A binder for this site on a Pseudomonas type II toxin-antitoxin system RelE/ParE family toxin faces a mixed chemical problem. A strand offers backbone hydrogen-bonding groups, while the neighbouring helix presents arginines among small polar and aliphatic side chains, so charge, polarity and shape must be accommodated together. The binders compared here are variants of a nanobody (VHH). All structures and changes in binding come from computation, not experiment.

Target sequence: MRQLLFSAHARDDLQQIAKYIARDNPGRARSFVGELRTQCSRLITQPLLGMSRDDYAKGVRMITHGRYLIFYSVVANDVHIERVLHSARDIGRLFESSSVDH

Starting nanobody: QVQLVESGGGLVQPGGSLRLSCAASGFTISKALMTWVRQAPGKGPEWIADIQGNGKINRDDSTKGRFTISRDNAKNTLYLQMTSLKPEDTALYYCTAVVDHPSDYNIAREYRGPGTQVTVSS

Co-folded model of the target and the binder:
């Protein structure tokens, strides 16, 4: 049984996205986070769907949804969501750092 | 408790049609990512199509014009309508569901059915 696992950083990322959108549209915040999580779920059946981004970290892959980038890795057929970041941000800096701009 | 049971496979002539069903229990399919996958002998699994909780569909380009995924939420059942079948479509067809853990939103699990065999004889 394969699993989808969200890292602590990815959980924080999703919470910040939800908070940002909810300022103006609470219903859309919930629906958009749901869309992001659904795209993450597709990676279980298609773990190679994303492009390799070894330039950010060894074994990391990326897909997009809207203006957001979903970074993940595959470990023993489980999918680990590493980060979910807006494409306009300095991805290399944010991905390599343990701190998250909130 | 989560179960997926496929049916509707069988032997069919080239050019024929089949509708596969995947009956789900233990969860609500409109709250899961539902997927059709096939696997031919000696080959790796091949993703065909998925349908998201909100009803959005993604399909593999190679079968897009011939295979159609759908669901009936009232029957909690996923379908794959296949037309213009070719010998290369011969495979075990199975569905998967990605279902959120009931008490830990940081985990989701993939469930898969035993599959139904489709054989297209030339």
């Amino acid at each position: 049984m394969r699993q989808l696992l969200f890292s602590a950083h990815a959980r924080d990322d999703l919470q910040q996205i939800a908070k940002y959108i909810a300022r103006d549209n609470p219903g859309r915040a919930r629906s958009f986070v749901g869309e992001l999580r659904t795209q993450c779920s597709r990676l279980i059946t298609q773990p190679l769907l994303g492009m390799s981004r070894d330039d950010y970290a060894k074994g990391v892959r990326m897909i997009t949804h809207g203006r957001y980038l979903i970074f993940y890795s595959v470990v023993a057929n489980d999918v680990h969501i590493e980060r979910v970041l807006h494409s306009a941000r300095d991805i290399g800096r944010l991905f390599e750092s343990s701190s998250v701009d909130h | 408790q989560v179960q997926l049971v496929e049916s509707g496979g069988g032997l069919v002539q080239p050019g024929g049609s089949l509708r596969l069903s995947c009956a789900a229990s233990g969860f609500t399919i409109s709250k899961a990512l539902m997927t059709w996958v096939r696997q031919a002998p000696g080959k790796g699994p091949e993703w065909i199509a998925d349908i998201q909780g909100n009803g959005k569909i993604n399909r593999d380009d190679s079968t897009k014009g011939r295979f159609t995924i759908s669901r009936d939420n009232a029957k909690n059942t996923l379908y794959l309508q296949m037309t213009s079948l070719k010998p290369e479509d011969t495979a075990l067809y199975y569905c998967t569901a990605v279902v959120d853990h009931p008490s830990d939103y940081n985990i989701a699990r993939e469930y898969r059915g035993p599959g139904t065999q489709v054989t297209v004889s030339s």

Residues are numbered sequentially along each chain, not by an antibody scheme. In the starting model, the binder's CDR3 loop runs along the target's N-terminal segment and also reaches the helix, which CDR1 and CDR2 contact as well. This design is the first lead, and each round is made from, and compared with, the current lead.

In round 1, p.Thr96Tyr is predicted to impair binding greatly. The binder's Thr96, at the base of CDR3, only grazes target Thr45, and the variant cannot be placed reliably on the target. A large aromatic ring may not fit where the small threonine sits.

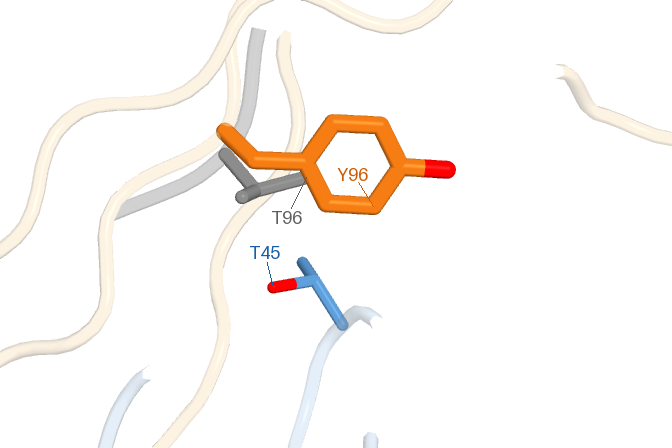
The p.Thr96Tyr replacement beside target Thr45, with the old side chain gray, the new one orange and the target blue. Here and below, any dashes link polar atoms that lie close in one sampled model; the description keeps to bonds found in a majority of the models.

Round 2 makes p.Glu110Gln, which is predicted to weaken binding. In CDR3, Glu110 forms a salt bridge and a backbone hydrogen bond with target Arg2 and rests against Arg2 and Ile44. Glutamine keeps the backbone bond and the Ile44 contact and adds a hydrogen bond to target Thr45, but loses the salt bridge and packing with Arg2. The new bond apparently does not repay the loss of charge pairing.

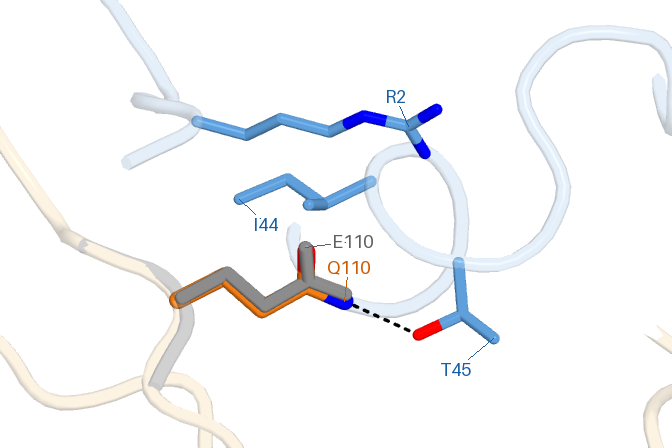
The p.Glu110Gln replacement with target Arg2, Ile44 and Thr45.

With p.Tyr105Asp/p.Ile107Gln in round 3, the modelled interface deteriorates sharply. In the lead's CDR3, Tyr105 has a backbone-mediated hydrogen bond with target Arg37, and Ile107 lies against target Leu5. The variant has no dependable orientation. Both replacements remove nonpolar surface, a plausible cost, but their effects cannot be separated here.

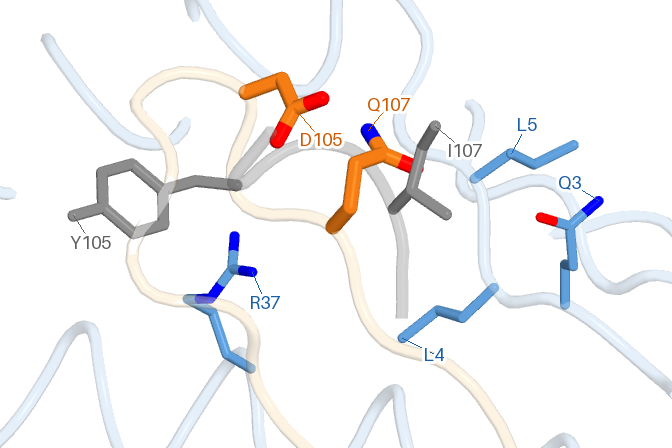
The p.Tyr105Asp/p.Ile107Gln variant laid onto the lead's pose, with target Gln3, Leu4, Leu5 and Arg37.

Round 4 combines p.Asn58Arg/p.Tyr105Val and is predicted to be very harmful. The binder's Asn58, in CDR2, touches target Arg42, so an arginine there could bring like charges together. Valine might also disturb the CDR3 backbone where it bonds to target Arg37. The modelled complex is too uncertain to confirm either explanation.

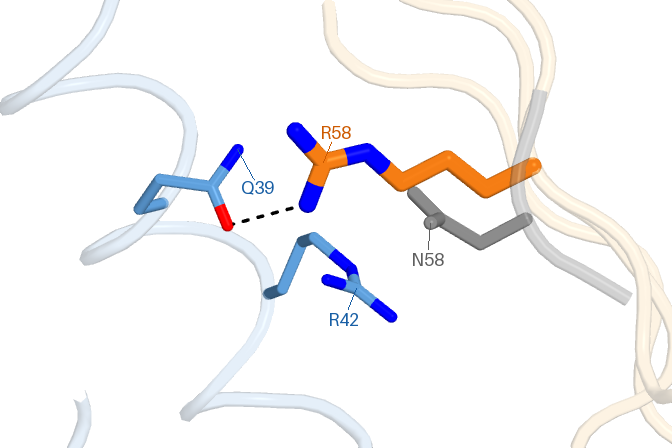
The p.Asn58Arg replacement with target Gln39 and Arg42.

In round 5, p.Leu33Gln/p.Asp50Gln is predicted to weaken binding severely. Leu33 of CDR1 sits against target Ser41 and Arg42, and Asp50 of CDR2 forms a salt bridge with that arginine. The glutamines remove both a hydrophobic side chain and a negative charge facing the helix. Either loss could matter, and no reliable binding geometry emerges.

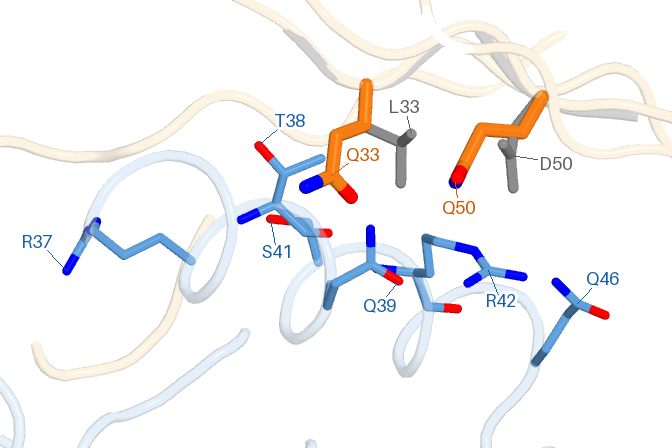
The p.Leu33Gln/p.Asp50Gln variant superimposed on the lead's pose, with target Arg37, Thr38, Gln39, Ser41, Arg42 and Gln46.

Round 6 introduces p.Ala108Gly, and the modelled interface deteriorates greatly. Ala108 of CDR3 pairs its backbone with that of target Leu4 and also packs against it. The variant's contacts are uncertain, but glycine removes the methyl group and adds flexibility, which probably makes this pairing harder to hold.

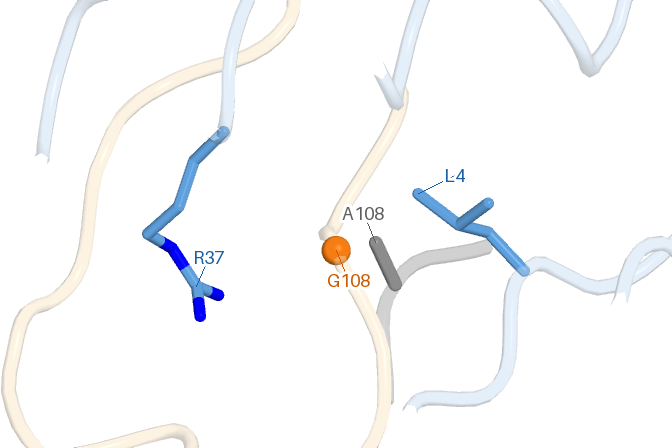
The p.Ala108Gly replacement with target Leu4 and Arg37.

The replacement in round 7, p.Arg109Phe, is predicted to impair binding. At this CDR3 position, both arginine and phenylalanine lie against target Met1 and Gln3. The contacts therefore do not explain the difference.

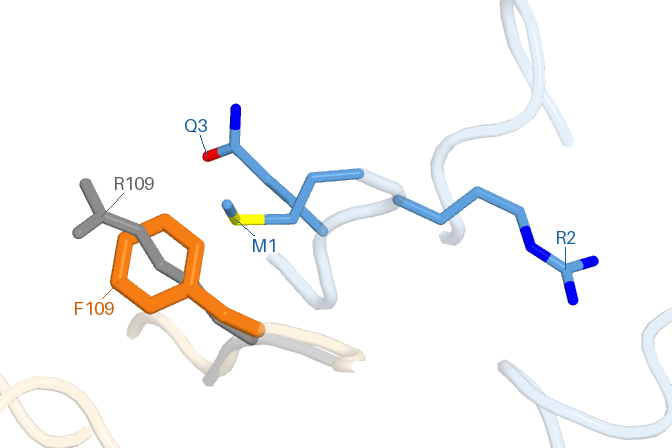
The p.Arg109Phe replacement with target Met1, Arg2 and Gln3.

In round 8, p.Glu110Thr is predicted to be highly harmful. Threonine has neither the charge with which the binder's glutamate pairs with target Arg2 nor its reach toward Ile44, and the variant's placement is unresolved. The milder penalty for glutamine suggests that side-chain length or shape matters alongside charge.

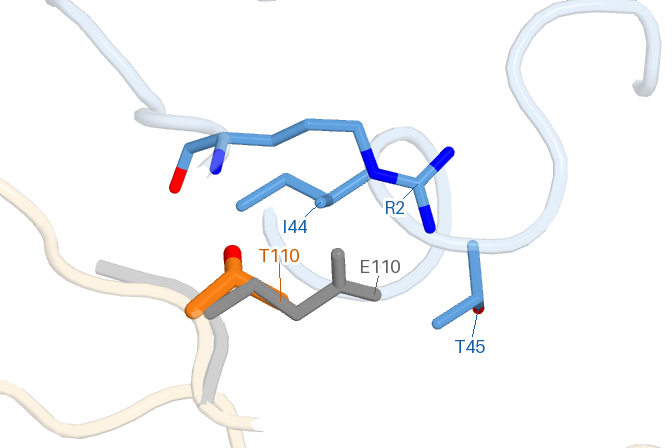
The p.Glu110Thr variant laid onto the lead's pose, with target Arg2, Ile44 and Thr45.

Round 9 pairs p.Asn54Gly/p.Arg109Gln and is predicted to weaken binding greatly. Asn54 of CDR2 has no persistent target contact, whereas the binder's Arg109 meets target Met1 and Gln3. A looser CDR2 or a shorter side chain at 109 could be responsible, but the variant yields no trustworthy complex to inspect.

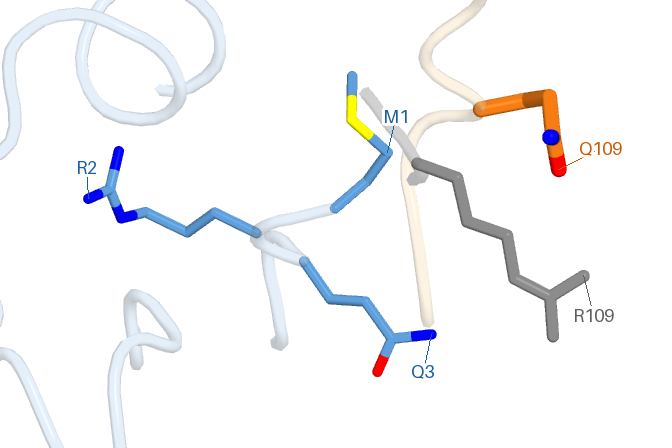
The p.Arg109Gln replacement with target Met1, Arg2 and Gln3.

With p.Asn106Pro in round 10, the modelled interface deteriorates severely. Asn106 of CDR3 shares a backbone hydrogen bond with target Phe6 and leans on target Arg11. Proline lacks an amide hydrogen and restricts backbone angles, so it probably disrupts the strand pairing, although the variant's own contacts cannot be assigned.

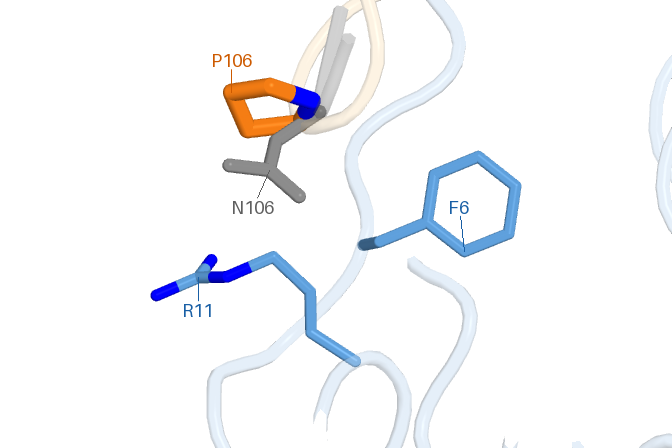
The p.Asn106Pro replacement with target Phe6 and Arg11.

In round 11, p.Leu33Ile/p.Asn54Ser is predicted to impair binding strongly. Of these binder positions, only 33 steadily contacts the target in the lead, at Ser41 and Arg42. Isoleucine branches closer to the backbone and may fit the helix less well, but the paired replacement and an uncertain model leave the cause open.

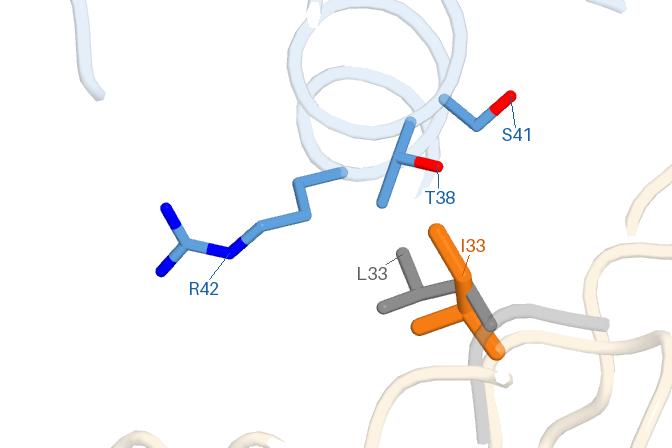
The p.Leu33Ile replacement with target Thr38, Ser41 and Arg42.

Round 12 makes p.Ile107Val/p.Arg109Phe, which is predicted to be harmful. Valine shortens the binder side chain that meets target Leu5, while phenylalanine, at the position facing target Met1 and Gln3, is already unfavorable alone. The variant cannot be positioned with confidence, and valine's own effect is unknown. The starting design is still the current lead.

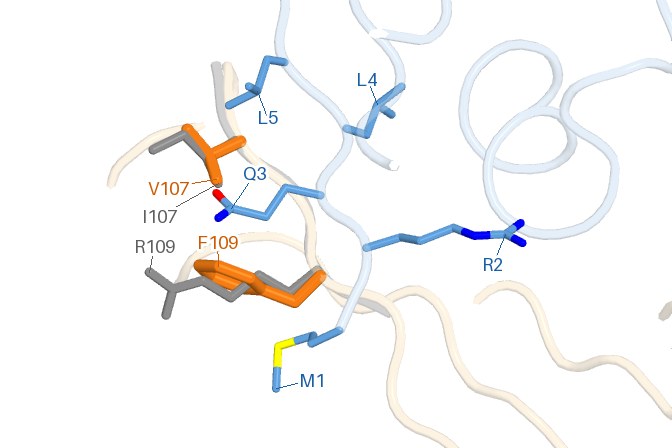
The p.Ile107Val/p.Arg109Phe replacements with target Met1 through Leu5.

In round 13, p.Gly53Pro is predicted to strengthen binding greatly. Gly53 of CDR2 makes no lasting contact with the target, and proline only brushes target Thr38. So light a contact hardly accounts for the effect. Proline may instead stiffen CDR2 in a shape suited to the helix, lowering the cost of ordering the loop. This variant becomes the current lead, and Pro53 is carried forward.

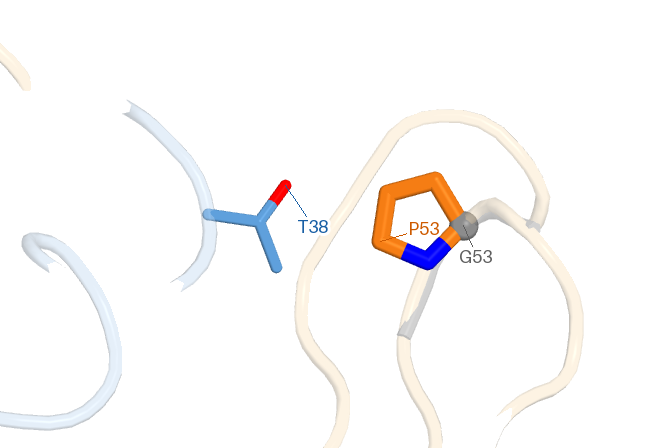
The p.Gly53Pro replacement with target Thr38.

Round 14 introduces p.Ile107Gln alone and is predicted to weaken binding. Glutamine still touches target Leu5, but packing is lost between binder Arg109 and target Gln3, and between binder Glu110 and target Arg2. A polar amide is probably a poorer partner for leucine, and the mismatch seems to loosen the adjoining stretch of CDR3.

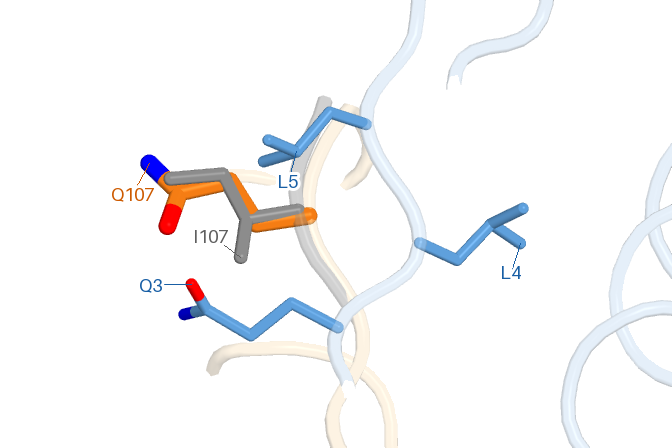
The p.Ile107Gln replacement with target Gln3, Leu4 and Leu5.

With p.Thr35Phe in round 15, the modelled interface deteriorates sharply. In the current lead, Thr35 of CDR1 makes only glancing contact with target Thr45. Phenylalanine packs against it more fully, yet binder Glu110 no longer packs against target Arg2. The ring may gain its local contact by displacing the nearby interface.

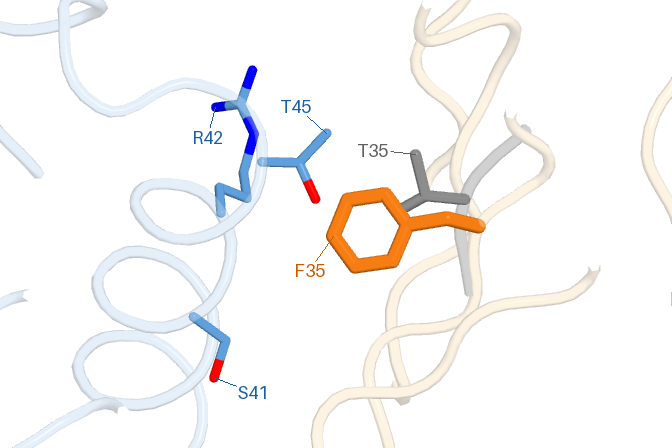
The p.Thr35Phe replacement with target Ser41, Arg42 and Thr45.

In round 16, p.Leu33Ile alone is predicted to be very harmful. Isoleucine retains the contacts with target Ser41 and Arg42 and adds Thr38, while the packing of binder Glu110 against target Arg2 disappears. Because leucine and isoleucine are isomers, the penalty points to side-chain shape, consistent with round 11.

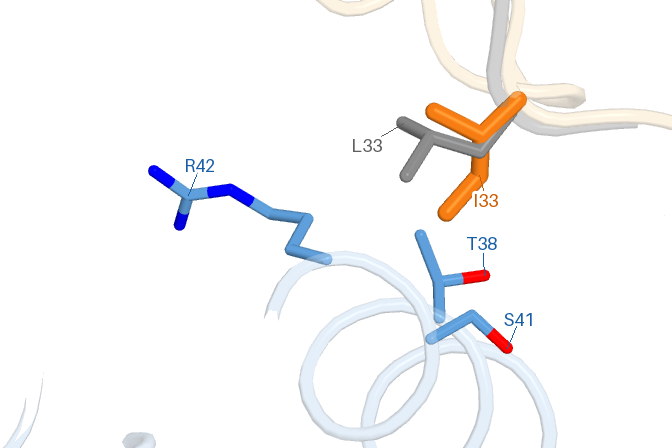
The p.Leu33Ile replacement beside target Thr38, Ser41 and Arg42.

The replacement in round 17, p.Val98Tyr, is predicted to impair binding severely. Val98 of CDR3 nestles against target Ser41 and Ile44, and the variant has no well-defined bound arrangement. Tyrosine is probably too large for a space that suits a compact aliphatic group.

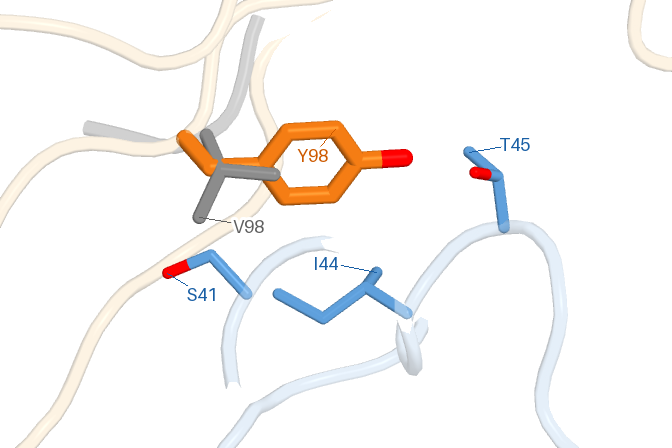
The p.Val98Tyr replacement with target Ser41, Ile44 and Thr45.

Round 18 combines p.Thr96Asn/p.Ala108Lys and is predicted to improve binding. The binder's Asn96, like threonine, only skims target Thr45. Lys108 keeps the backbone bond and packing with target Leu4, extends across Phe6 and Arg37, and hydrogen-bonds to Ser41. The predicted gain comes despite lysine's positive charge lying near target Arg37 and the loss of the salt bridge between binder Asp50 and target Arg42. Lysine's reach from strand to helix is a plausible explanation, but neither replacement is tested alone. Both are carried forward.

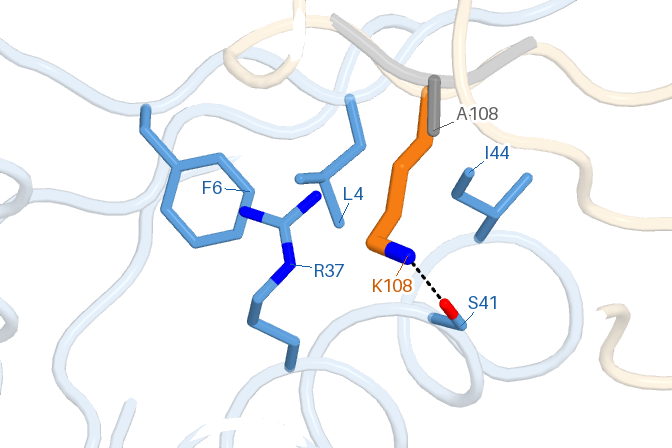
The p.Ala108Lys replacement with target Leu4, Phe6, Arg37, Ser41 and Ile44.

The best design of the series is therefore p.Gly53Pro/p.Thr96Asn/p.Ala108Lys. Its interface is modelled with confidence, and it is predicted to bind far better than the starting nanobody.

Final nanobody: QVQLVESGGGLVQPGGSLRLSCAASGFTISKALMTWVRQAPGKGPEWIADIQPNGKINRDDSTKGRFTISRDNAKNTLYLQMTSLKPEDTALYYCNAVVDHPSDYNIKREYRGPGTQVTVSS

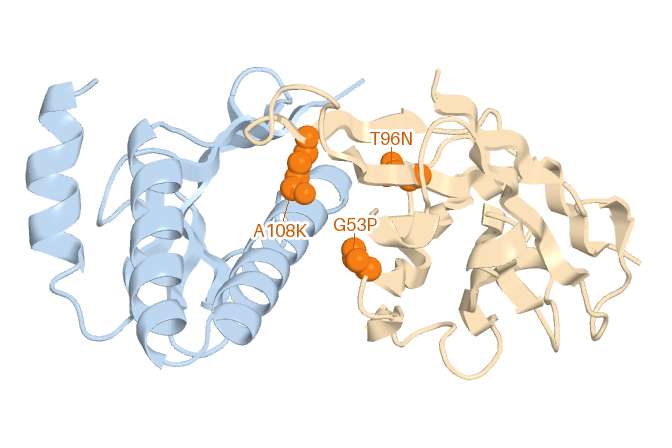
The whole final complex, with the target pale blue, the binder pale orange and the side chains that differ from the start as orange spheres.

The predictions favor a binder whose CDR3 pairs with the target's N-terminal backbone, with binder positions 106, 108 and 110 bonding to target Phe6, Leu4 and Arg2, respectively. Along this stretch they favor hydrophobic Ile107 against target Leu5, Arg109 beside target Gln3, and the length and negative charge of Glu110 opposite target Arg2. A long lysine at binder position 108 is favored in combination with Asn96. Binder Asp100 and Tyr105 engage target Arg37 in both the starting and final models, though neither is varied alone.

Against the helix, the predictions favor the binder's Leu33, a compact Val98, modest side chains at 35 and 96, and a rigid proline at 53. They disfavor aromatic bulk at 35, 96 and 98, isoleucine at 33, proline at 106, glutamine at 107, glycine at 108, phenylalanine at 109 and the neutral replacements tried at 110. Added contact is not enough in these models, which favor side chains that fit the helix while leaving CDR3 seated along the target's strand.